# Reading a Toxin's Helical Face, One Side Chain at a Time

## The surface to be covered

The surface in question is mostly helical. One stretch of helix offers Trp9, Leu10, Ala11, Leu14, Pro15, Tyr18, Arg19 and Tyr22; another offers Glu31, Thr32, Phe34, His35, Leu38, Leu41, Glu42 and Ile45. Tyr5, on a strand, sits at the margin. It is a greasy, aromatic surface with a few charged and polar residues among the hydrophobic ones.

It belongs to a RelE/ParE family toxin from Bacillaceae, the toxic half of a type II toxin-antitoxin system. The sequence used may be one domain of the protein.

Target sequence: MEEQYHRDWLAKDLPRIYRQLYQASAVSDPETAFHQLLQQLEQEIERLKRSPYQASKPLQHGRLAAQGYYACKWFSSPHIRGAKGAKPDMRLIYKYNEDHTCIYLKAVGFRHEPPPIYDEGEQRSDAFE

The binder is a small helical protein of 71 residues that meets the toxin with its helices 3 and 4.

Starting binder sequence: QELTEEEEKILKKFPKSFKKKFDKIKKGMTHEEYFDFVEELIELAAENNASISEVITLIKLVRKYYLKKKR

Structure prediction before any mutation:
Amino acid sequence: MEEQYHRDWLAKDLPRIYRQLYQASAVSDPETAFHQLLQQLEQEIERLKRSPYQASKPLQHGRLAAQGYYACKWFSSPHIRGAKGAKPDMRLIYKYNEDHTCIYLKAVGFRHEPPPIYDEGEQRSDAFE
Amino acid sequence: QELTEEEEKILKKFPKSFKKKFDKIKKGMTHEEYFDFVEELIELAAENNASISEVITLIKLVRKYYLKKKR
């Protein structure tokens, strides 16, 4: 399956994540955290390519929902995953083309860090139209 | 240490000025130099249509050089 990225994925999203990990007081080793996050992204993207018909919940509101986008959700840290009541902190906004030969990776970021990744995603160009 | 064929192929996508910086970091770098280099790598990857897998490959290599000198 081919991968298509919005230009801001590398130009804005990854540099922002890198800076956010450095600024987080709970992150003692931001370089290792960033390396692990990149590996998680690679794993999640490969899973989405390998299993394109597995249900993720489609987005429910806004322009992204109207355009048919999904959110891939995962934990950036195993320590967060082990906490009771914890929710995934990472979001990857994506969709497939009609024949599932290409995945469009629109935006990636932390769920709650400003600017909100869903707001960033809404401002970016759509794909496959 | 010698670059793999894969790493060499990926680096061909990047400007010659960046490849010169890459040769320089093999001798070691400060924490600030490492941070700045990773940021530049990601920005150039976006400009040169590198895949996320290719970016991860180079970041792993840069981290290896950084950790070797840091200690």
């Amino acid at each position: 399956m081919e991968e298509q990225y919005h230009r801001d994925w590398l130009a804005k999203d990854l540099p922002r994540i890198y800076r956010q990990l450095y600024q987080a007081s709970a992150v003692s080793d931001p370089e290792t955290a960033f390396h692990q996050l990149l590996q998680q992204l690679e794993q999640e993207i490969e899973r989405l390519k390998r299993s394109p018909y597995q249900a993720s919940k489609p987005l429910q509101h806004g322009r992204l929902a109207a355009q048919g986008y999904y959110a891939c959700k995962w934990f950036s840290s195993p320590h967060i995953r082990g906490a009771k009541g914890a929710k995934p902190d990472m979001r990857l906004i994506y969709k497939y083309n009609e024949d599932h030969t290409c995945i469009y990776l629109k935006a990636v970021g932390f769920r709650h860090e400003p600017p909100p990744i869903y707001d960033e995603g809404e401002q970016r160009s759509d794909a496959f139209e | 240490q010698e670059l793999t064929e894969e790493e060499e192929k990926i680096l061909k996508k990047f400007p010659k000025s960046f490849k010169k910086k890459f040769d320089k970091i093999k001798k070691g770098m400060t924490h600030e130099e490492y941070f700045d280099f990773v940021e530049e790598l990601i920005e150039l990857a976006a400009e040169n249509n590198a895949s996320i897998s290719e970016v991860i490959t180079l970041i792993k290599l840069v981290r290896k050089y950084y950790l070797k000198k840091k200690r």

In the starting model, helix 3 laid His31, Phe35, Val38 and Glu39 along the target's Tyr18, Arg19 and Tyr22, with Ile42 and Ala46 further along, near Leu10 and Pro15. Helix 4 placed Ile52 by Trp9, Ile56 by Leu38, and Lys60 and Arg63 by His35.

Each round made one or two swaps in the parent sequence, meaning the best design so far. All structures and all outcomes below come from computer prediction; nothing was measured, and whether any of these designs really binds is unknown.

## Around His35 and Glu31

The first round was Lys60Arg, on helix 4. Against the target, the variant was predicted to perform on par with the parent sequence, which stayed as it was. Lys60 had rested against the target's His35. Arg60 did the same and added a salt bridge with the target's Glu42. Since both side chains are long and positively charged, the swap probably changed too little of the local chemistry to matter, even with the extra salt bridge.

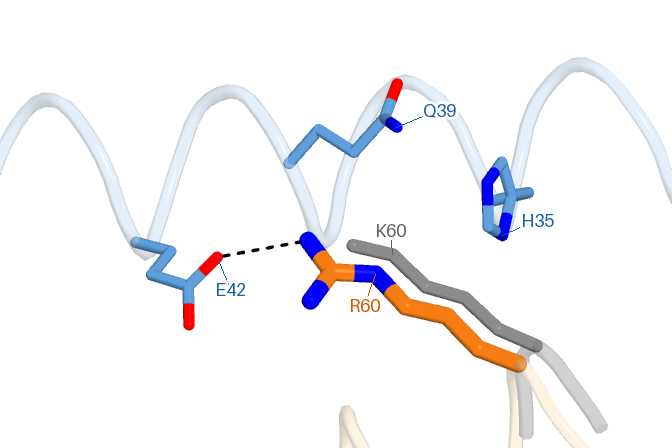
Lys60Arg in close-up, with the old side chain in gray, the new one in orange and the target's His35, Gln39 and Glu42 in blue. The close-ups each come from a single predicted structure, whose polar contacts are dashed; the text goes by what most predictions agree on, which may be fewer bonds.

Next came Tyr34Arg, on helix 3. Status of the swap: predicted affinity was retained from the parent sequence, and the parent was kept. Tyr34 had packed against the target's Glu31, while Arg34 made only light contact with Glu31 and Tyr18. Elsewhere, binder Ile52 lost its contact with the target's Tyr5. A positive charge near acidic Glu31 may have made up for the lost packing, though the contacts alone don't settle it.

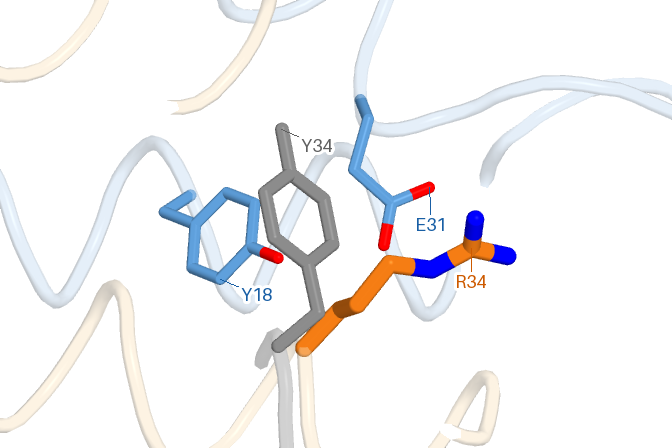
Tyr34Arg in close-up, with the target's Tyr18 and Glu31.

## Leu10, Leu38 and the polar edge

This round paired Ala46Phe on helix 3 with Ile56Phe on helix 4. In simulations of the complex, the double variant was predicted to bind less favorably than the parent sequence, so neither swap was carried forward. Ala46 had nestled against the target's Leu10 and Ala11, and Ile56 against Leu38 and Glu42. The model could not place either new Phe reliably. Phe is bulkier than both residues it replaced, so crowding is a reasonable guess, but the pair doesn't show which position was to blame.

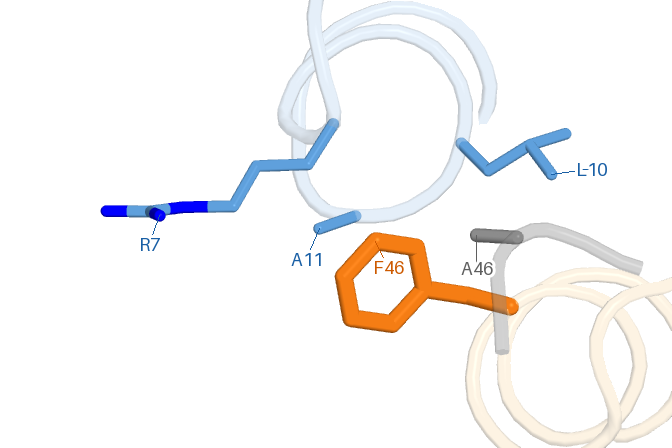
Ala46Phe in close-up, with the target's Arg7, Leu10 and Ala11.

Arg63Phe followed, near the end of helix 4. The swap was predicted to make binding no different, and the parent sequence stood. Arg63 had hydrogen-bonded to the target's Thr32 and packed on His35. Phe63 gave up the hydrogen bond but lay against Glu31, Thr32 and His35. Small shifts elsewhere went both ways: His31, Tyr34 and Ile52 each gained a contact, while Ile42 and Ala46 each lost one. A large aromatic ring can probably cover this edge about as well as Arg does, by packing instead of polar contact.

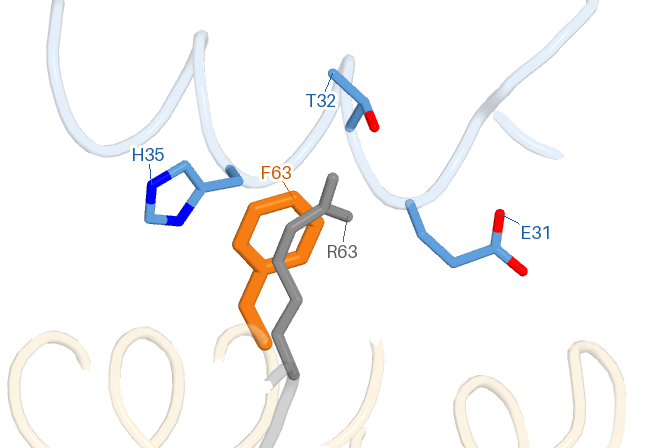
Arg63Phe in close-up, with the target's Glu31, Thr32 and His35.

Position 60 then returned, with Lys60Thr. After this swap, the binder was predicted to hold on to the target more tightly than the parent sequence did, and Thr60 became part of the new parent. Where Lys60 had packed on the target's His35, Thr60 formed a hydrogen bond to it. The backbone of Ile52 also gained a hydrogen bond to the target's Tyr5, while Ile59 let go of Leu38. Thr is compact and carries both a hydroxyl and a methyl group, a mix that may suit a spot beside a polar aromatic ring.

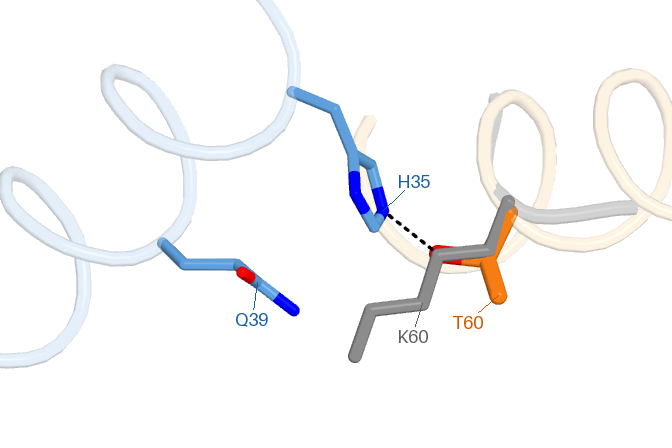
Lys60Thr in close-up, with the target's His35 and Gln39.

With Thr60 in place, the next swap was Arg63Asn. Against the target, this variant was predicted to perform worse than the parent sequence, and it was dropped. Arg63 had hydrogen-bonded to the target's Thr32 and packed on Thr32 and His35; Asn63 only grazed Glu31 and His35. Tyr34, Ile42 and Thr60 each picked up a contact, and Glu39 lost its packing on Tyr18. The likely problem is length: Asn is too short to cover what Arg, or the earlier Phe, could reach.

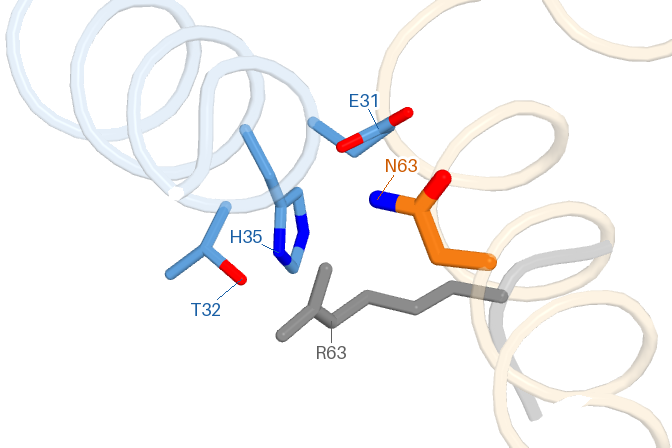
Arg63Asn in close-up, with the target's Glu31, Thr32 and His35.

## The greasy middle: Pro15, Phe34 and Trp9

Two neighbors on helix 3 changed together in Ile42Asn/Glu43Asp. Status of the pair: predicted affinity was greatly diminished versus the parent sequence, which was kept. Ile42 had packed on the target's Pro15 and Phe34, while Glu43 had no lasting contact with the target. Neither new side chain could be placed with confidence. Putting polar Asn against a hydrophobic patch is the more obvious suspect, but the two swaps were never separated.

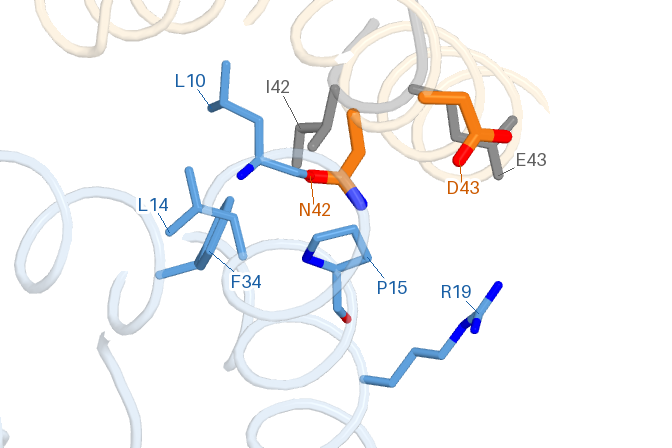
Ile42Asn/Glu43Asp laid onto the earlier design's pose, with the target's Leu10, Leu14, Pro15, Arg19 and Phe34.

Ile52Leu came next, at the start of helix 4. In simulations of the complex, it was predicted to bind more favorably than the parent sequence, and Leu52 was carried forward. Ile52 had packed on the target's Trp9 and Leu41, with its backbone hydrogen-bonded to Tyr5. Leu52 kept all of that and also packed on Tyr5 and Glu42. Farther off, Tyr66 gained packing on Glu31 and Ser53 lost a hydrogen bond to Glu42. Leu is as greasy as Ile but differently branched, which may let it fill this pocket more fully.

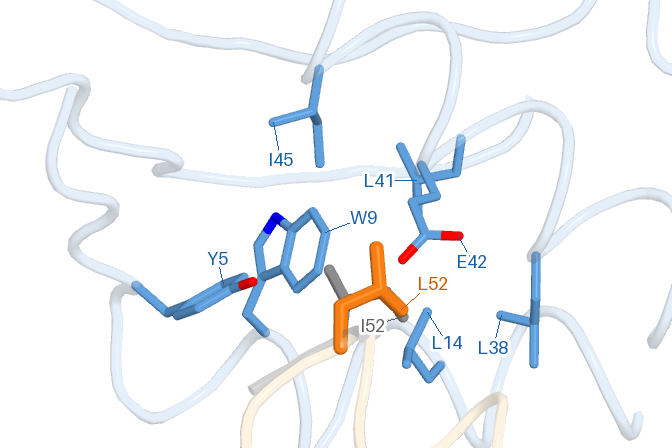
Ile52Leu in close-up, with the target's Tyr5, Trp9, Leu14, Leu38, Leu41, Glu42 and Ile45.

## Tyr22, Glu31 and the Trp9 pocket

The next round joined His31Phe on helix 3 with Tyr66His on helix 4. Together they were predicted to make binding much weaker, and the parent sequence stayed. His31 had both packed on the target's Tyr22 and hydrogen-bonded to it; Phe31 kept only the packing. Tyr66 had packed on Glu31, and His66 did so too, adding a hydrogen bond. Leu52 lost its contact with Tyr5. Phe has no polar group to replace the lost hydrogen bond, which may be part of the cost, but these changes look small beside the size of the predicted drop, and the swaps can't be told apart.

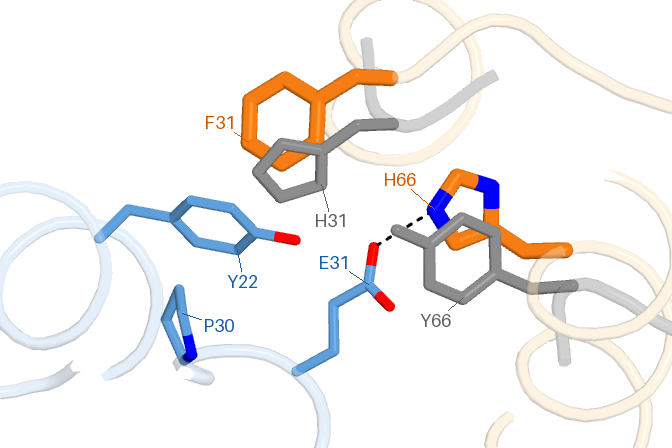
His31Phe/Tyr66His in close-up, with the target's Tyr22, Pro30 and Glu31.

Helix 4 then took two swaps at once, Leu52Lys/Arg63Asp. After them, the binder was predicted to hold on to the target far more loosely than the parent sequence did, so both were discarded. Leu52 had packed among the target's Tyr5, Trp9, Leu41 and Glu42, and Arg63 had hydrogen-bonded to Thr32 while packing on Thr32 and His35. Neither replacement settled into a dependable position. A charged Lys among hydrophobic neighbors is a plausible cause, though this round can't rule out Asp63.

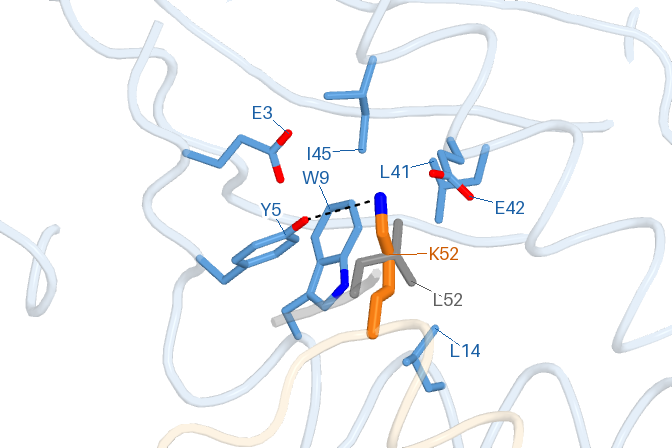
Leu52Lys in close-up, with the target's Glu3, Tyr5, Trp9, Leu14, Leu41, Glu42 and Ile45.

## Tyr18, Leu38 and His35

Phe35His on helix 3 was paired with Ile56Thr on helix 4. Against the target, the double variant was predicted to perform far worse than the parent sequence, which remained in place. Phe35 had packed on the target's Tyr18 and Tyr22. The binder's new His35 still did, and it hydrogen-bonded to Tyr18 through both side chain and backbone. Thr56 kept Ile56's contacts with Leu38 and Glu42. Ile42 and Ile59 each gained a contact, and Tyr66 lost Glu31. The contacts therefore don't explain the drop. Both swaps replaced a greasy side chain with a more polar one, which may be the real cost.

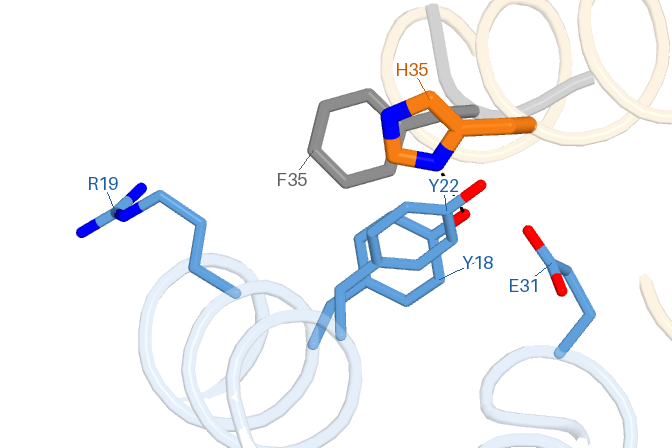
Phe35His in close-up, with the target's Tyr18, Arg19, Tyr22 and Glu31.

Thr60Asn revisited the spot beside the target's His35. Status of the swap: predicted affinity was greatly diminished versus the parent sequence, and Thr60 was retained. Asn60 kept the hydrogen bond to His35, so that bond alone can't be what makes Thr suitable. Leu52 lost its contact with Glu42, and Tyr66 its contact with Glu31. Asn lacks Thr's methyl group, which may matter here, but the contacts don't account for so large a fall.

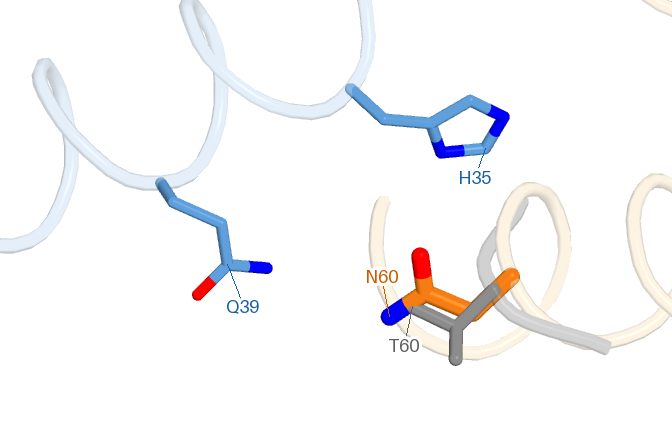
Thr60Asn in close-up, with the target's His35 and Gln39.

Leu52Lys was then tried on its own. In simulations of the complex, it was predicted to bind far less favorably than the parent sequence, so Leu52 stayed. The model again found no reliable place for Lys52, where Leu52 had packed on Tyr5, Trp9, Leu41 and Glu42. This single swap was enough for a large predicted loss, which fits the idea that a charge is poorly tolerated in this pocket. It leaves the effect of Asp63 unknown.

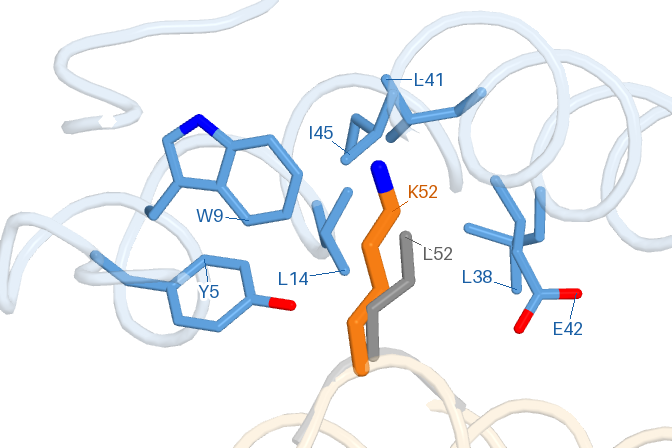
Leu52Lys laid onto the earlier design's pose, with the target's Tyr5, Trp9, Leu14, Leu38, Leu41, Glu42 and Ile45.

## The Tyr18 and Arg19 patch

Adjacent positions on helix 3 changed together in Val38Ile/Glu39Leu. The pair was predicted to make binding stronger, and both swaps entered the parent sequence. Val38 had packed on the target's Tyr18, and Ile38 did the same. Glu39 had packed on Tyr18 and formed a salt bridge with Arg19; Leu39 gave up the salt bridge but packed on Pro15, Tyr18 and Arg19. Added hydrophobic surface may have outweighed the lost charge pairing, though the credit can't be divided between the two.

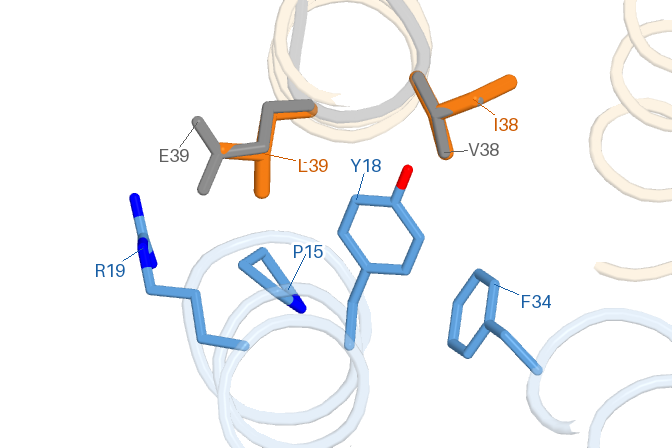
Val38Ile/Glu39Leu in close-up, with the target's Pro15, Tyr18, Arg19 and Phe34.

Ile38Ser tested one of those positions alone. After this swap, the binder was predicted to hold on to the target more loosely than the parent sequence did, and Ile38 was kept. Ser38 still touched the target's Tyr18, and there were gains nearby: His31 packed on and hydrogen-bonded to Glu31, and Phe35 reached Arg19. Ser is small and polar, so it probably offers Tyr18 too little greasy surface.

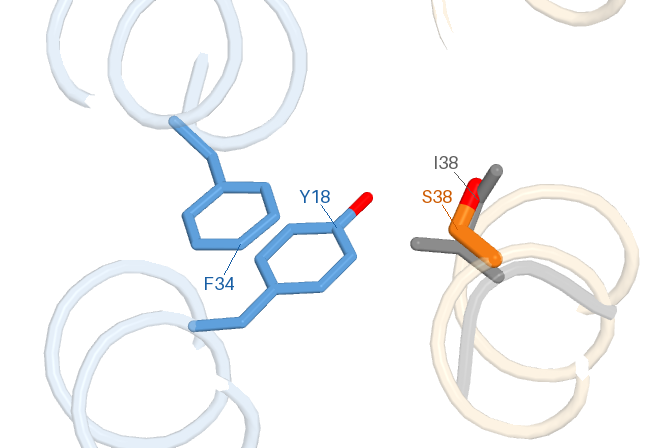
Ile38Ser in close-up, with the target's Tyr18 and Phe34.

Glu43Gln, also on helix 3, followed. Against the target, the variant was predicted to perform on par with the parent sequence, which was left unchanged. Glu43 had made only fleeting contact with the target's Arg19, and Gln43 made none that lasted. Removing a charge here probably cost little because the residue was doing little at the interface.

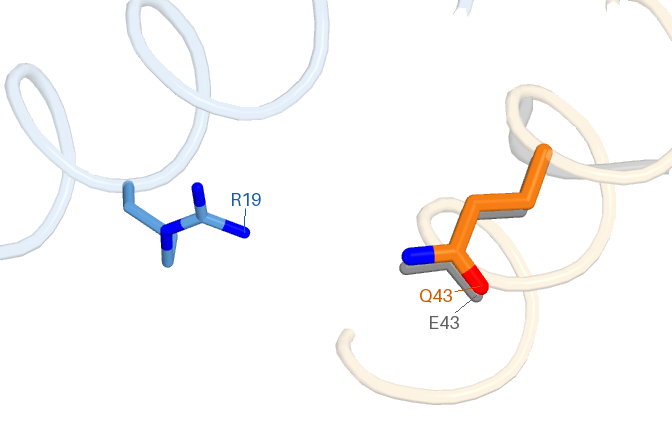
Glu43Gln in close-up, with the target's Arg19.

## The design that came out ahead

The overall best was the parent sequence carrying Val38Ile, Glu39Leu, Ile52Leu and Lys60Thr. It was predicted to bind far better than the starting design, with a confidently modelled interface.

Final binder sequence: QELTEEEEKILKKFPKSFKKKFDKIKKGMTHEEYFDFILELIELAAENNASLSEVITLITLVRKYYLKKKR

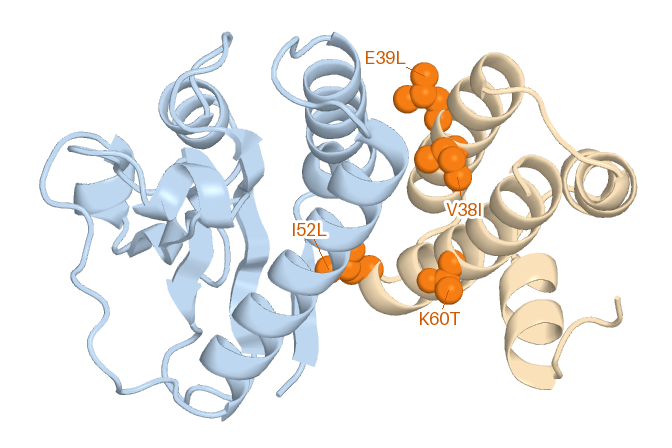
The whole final complex, with the target in pale blue, the binder in pale orange and the side chains that differ from the start as orange spheres.

## What this target wants from a binder

The predictions favor a hydrophobic core with a selective polar edge. On helix 3, Phe35, Ile38, Leu39 and Ile42 cover the target's Tyr18, Tyr22, Pro15 and Phe34. Position 38 wants a greasy side chain rather than Ser. Leu39 looks favorable, although it arrived together with Ile38. Polar replacements at 35 and 42 look risky, but each was tried only alongside another swap.

On helix 4, position 52 carries the clearest lesson: Leu was favored over Ile beside Trp9 and Leu41, and Lys was strongly disfavored. Ala46 and Ile56 are best left alone, since enlarging both to Phe was predicted to hurt, with the share of each unknown.

At the edge, the predictions favor Thr at position 60, beside the target's His35. Lys and Arg were level with each other there, and Asn was much worse than Thr despite keeping the hydrogen bond. Position 63 needs reach: Arg serves well, Phe matched it in the starting design, and Asn fell short. In the final model, Arg63 also forms a salt bridge with the target's Glu31. Keeping His31 and Tyr66 is the cautious choice, as changing both was costly.

Positions 34 and 43 look more forgiving, having tolerated Arg and Gln respectively. The main things to avoid are charge in the Trp9 pocket, lost greasy surface against Tyr18, and the assumption that a preserved hydrogen bond means preserved binding.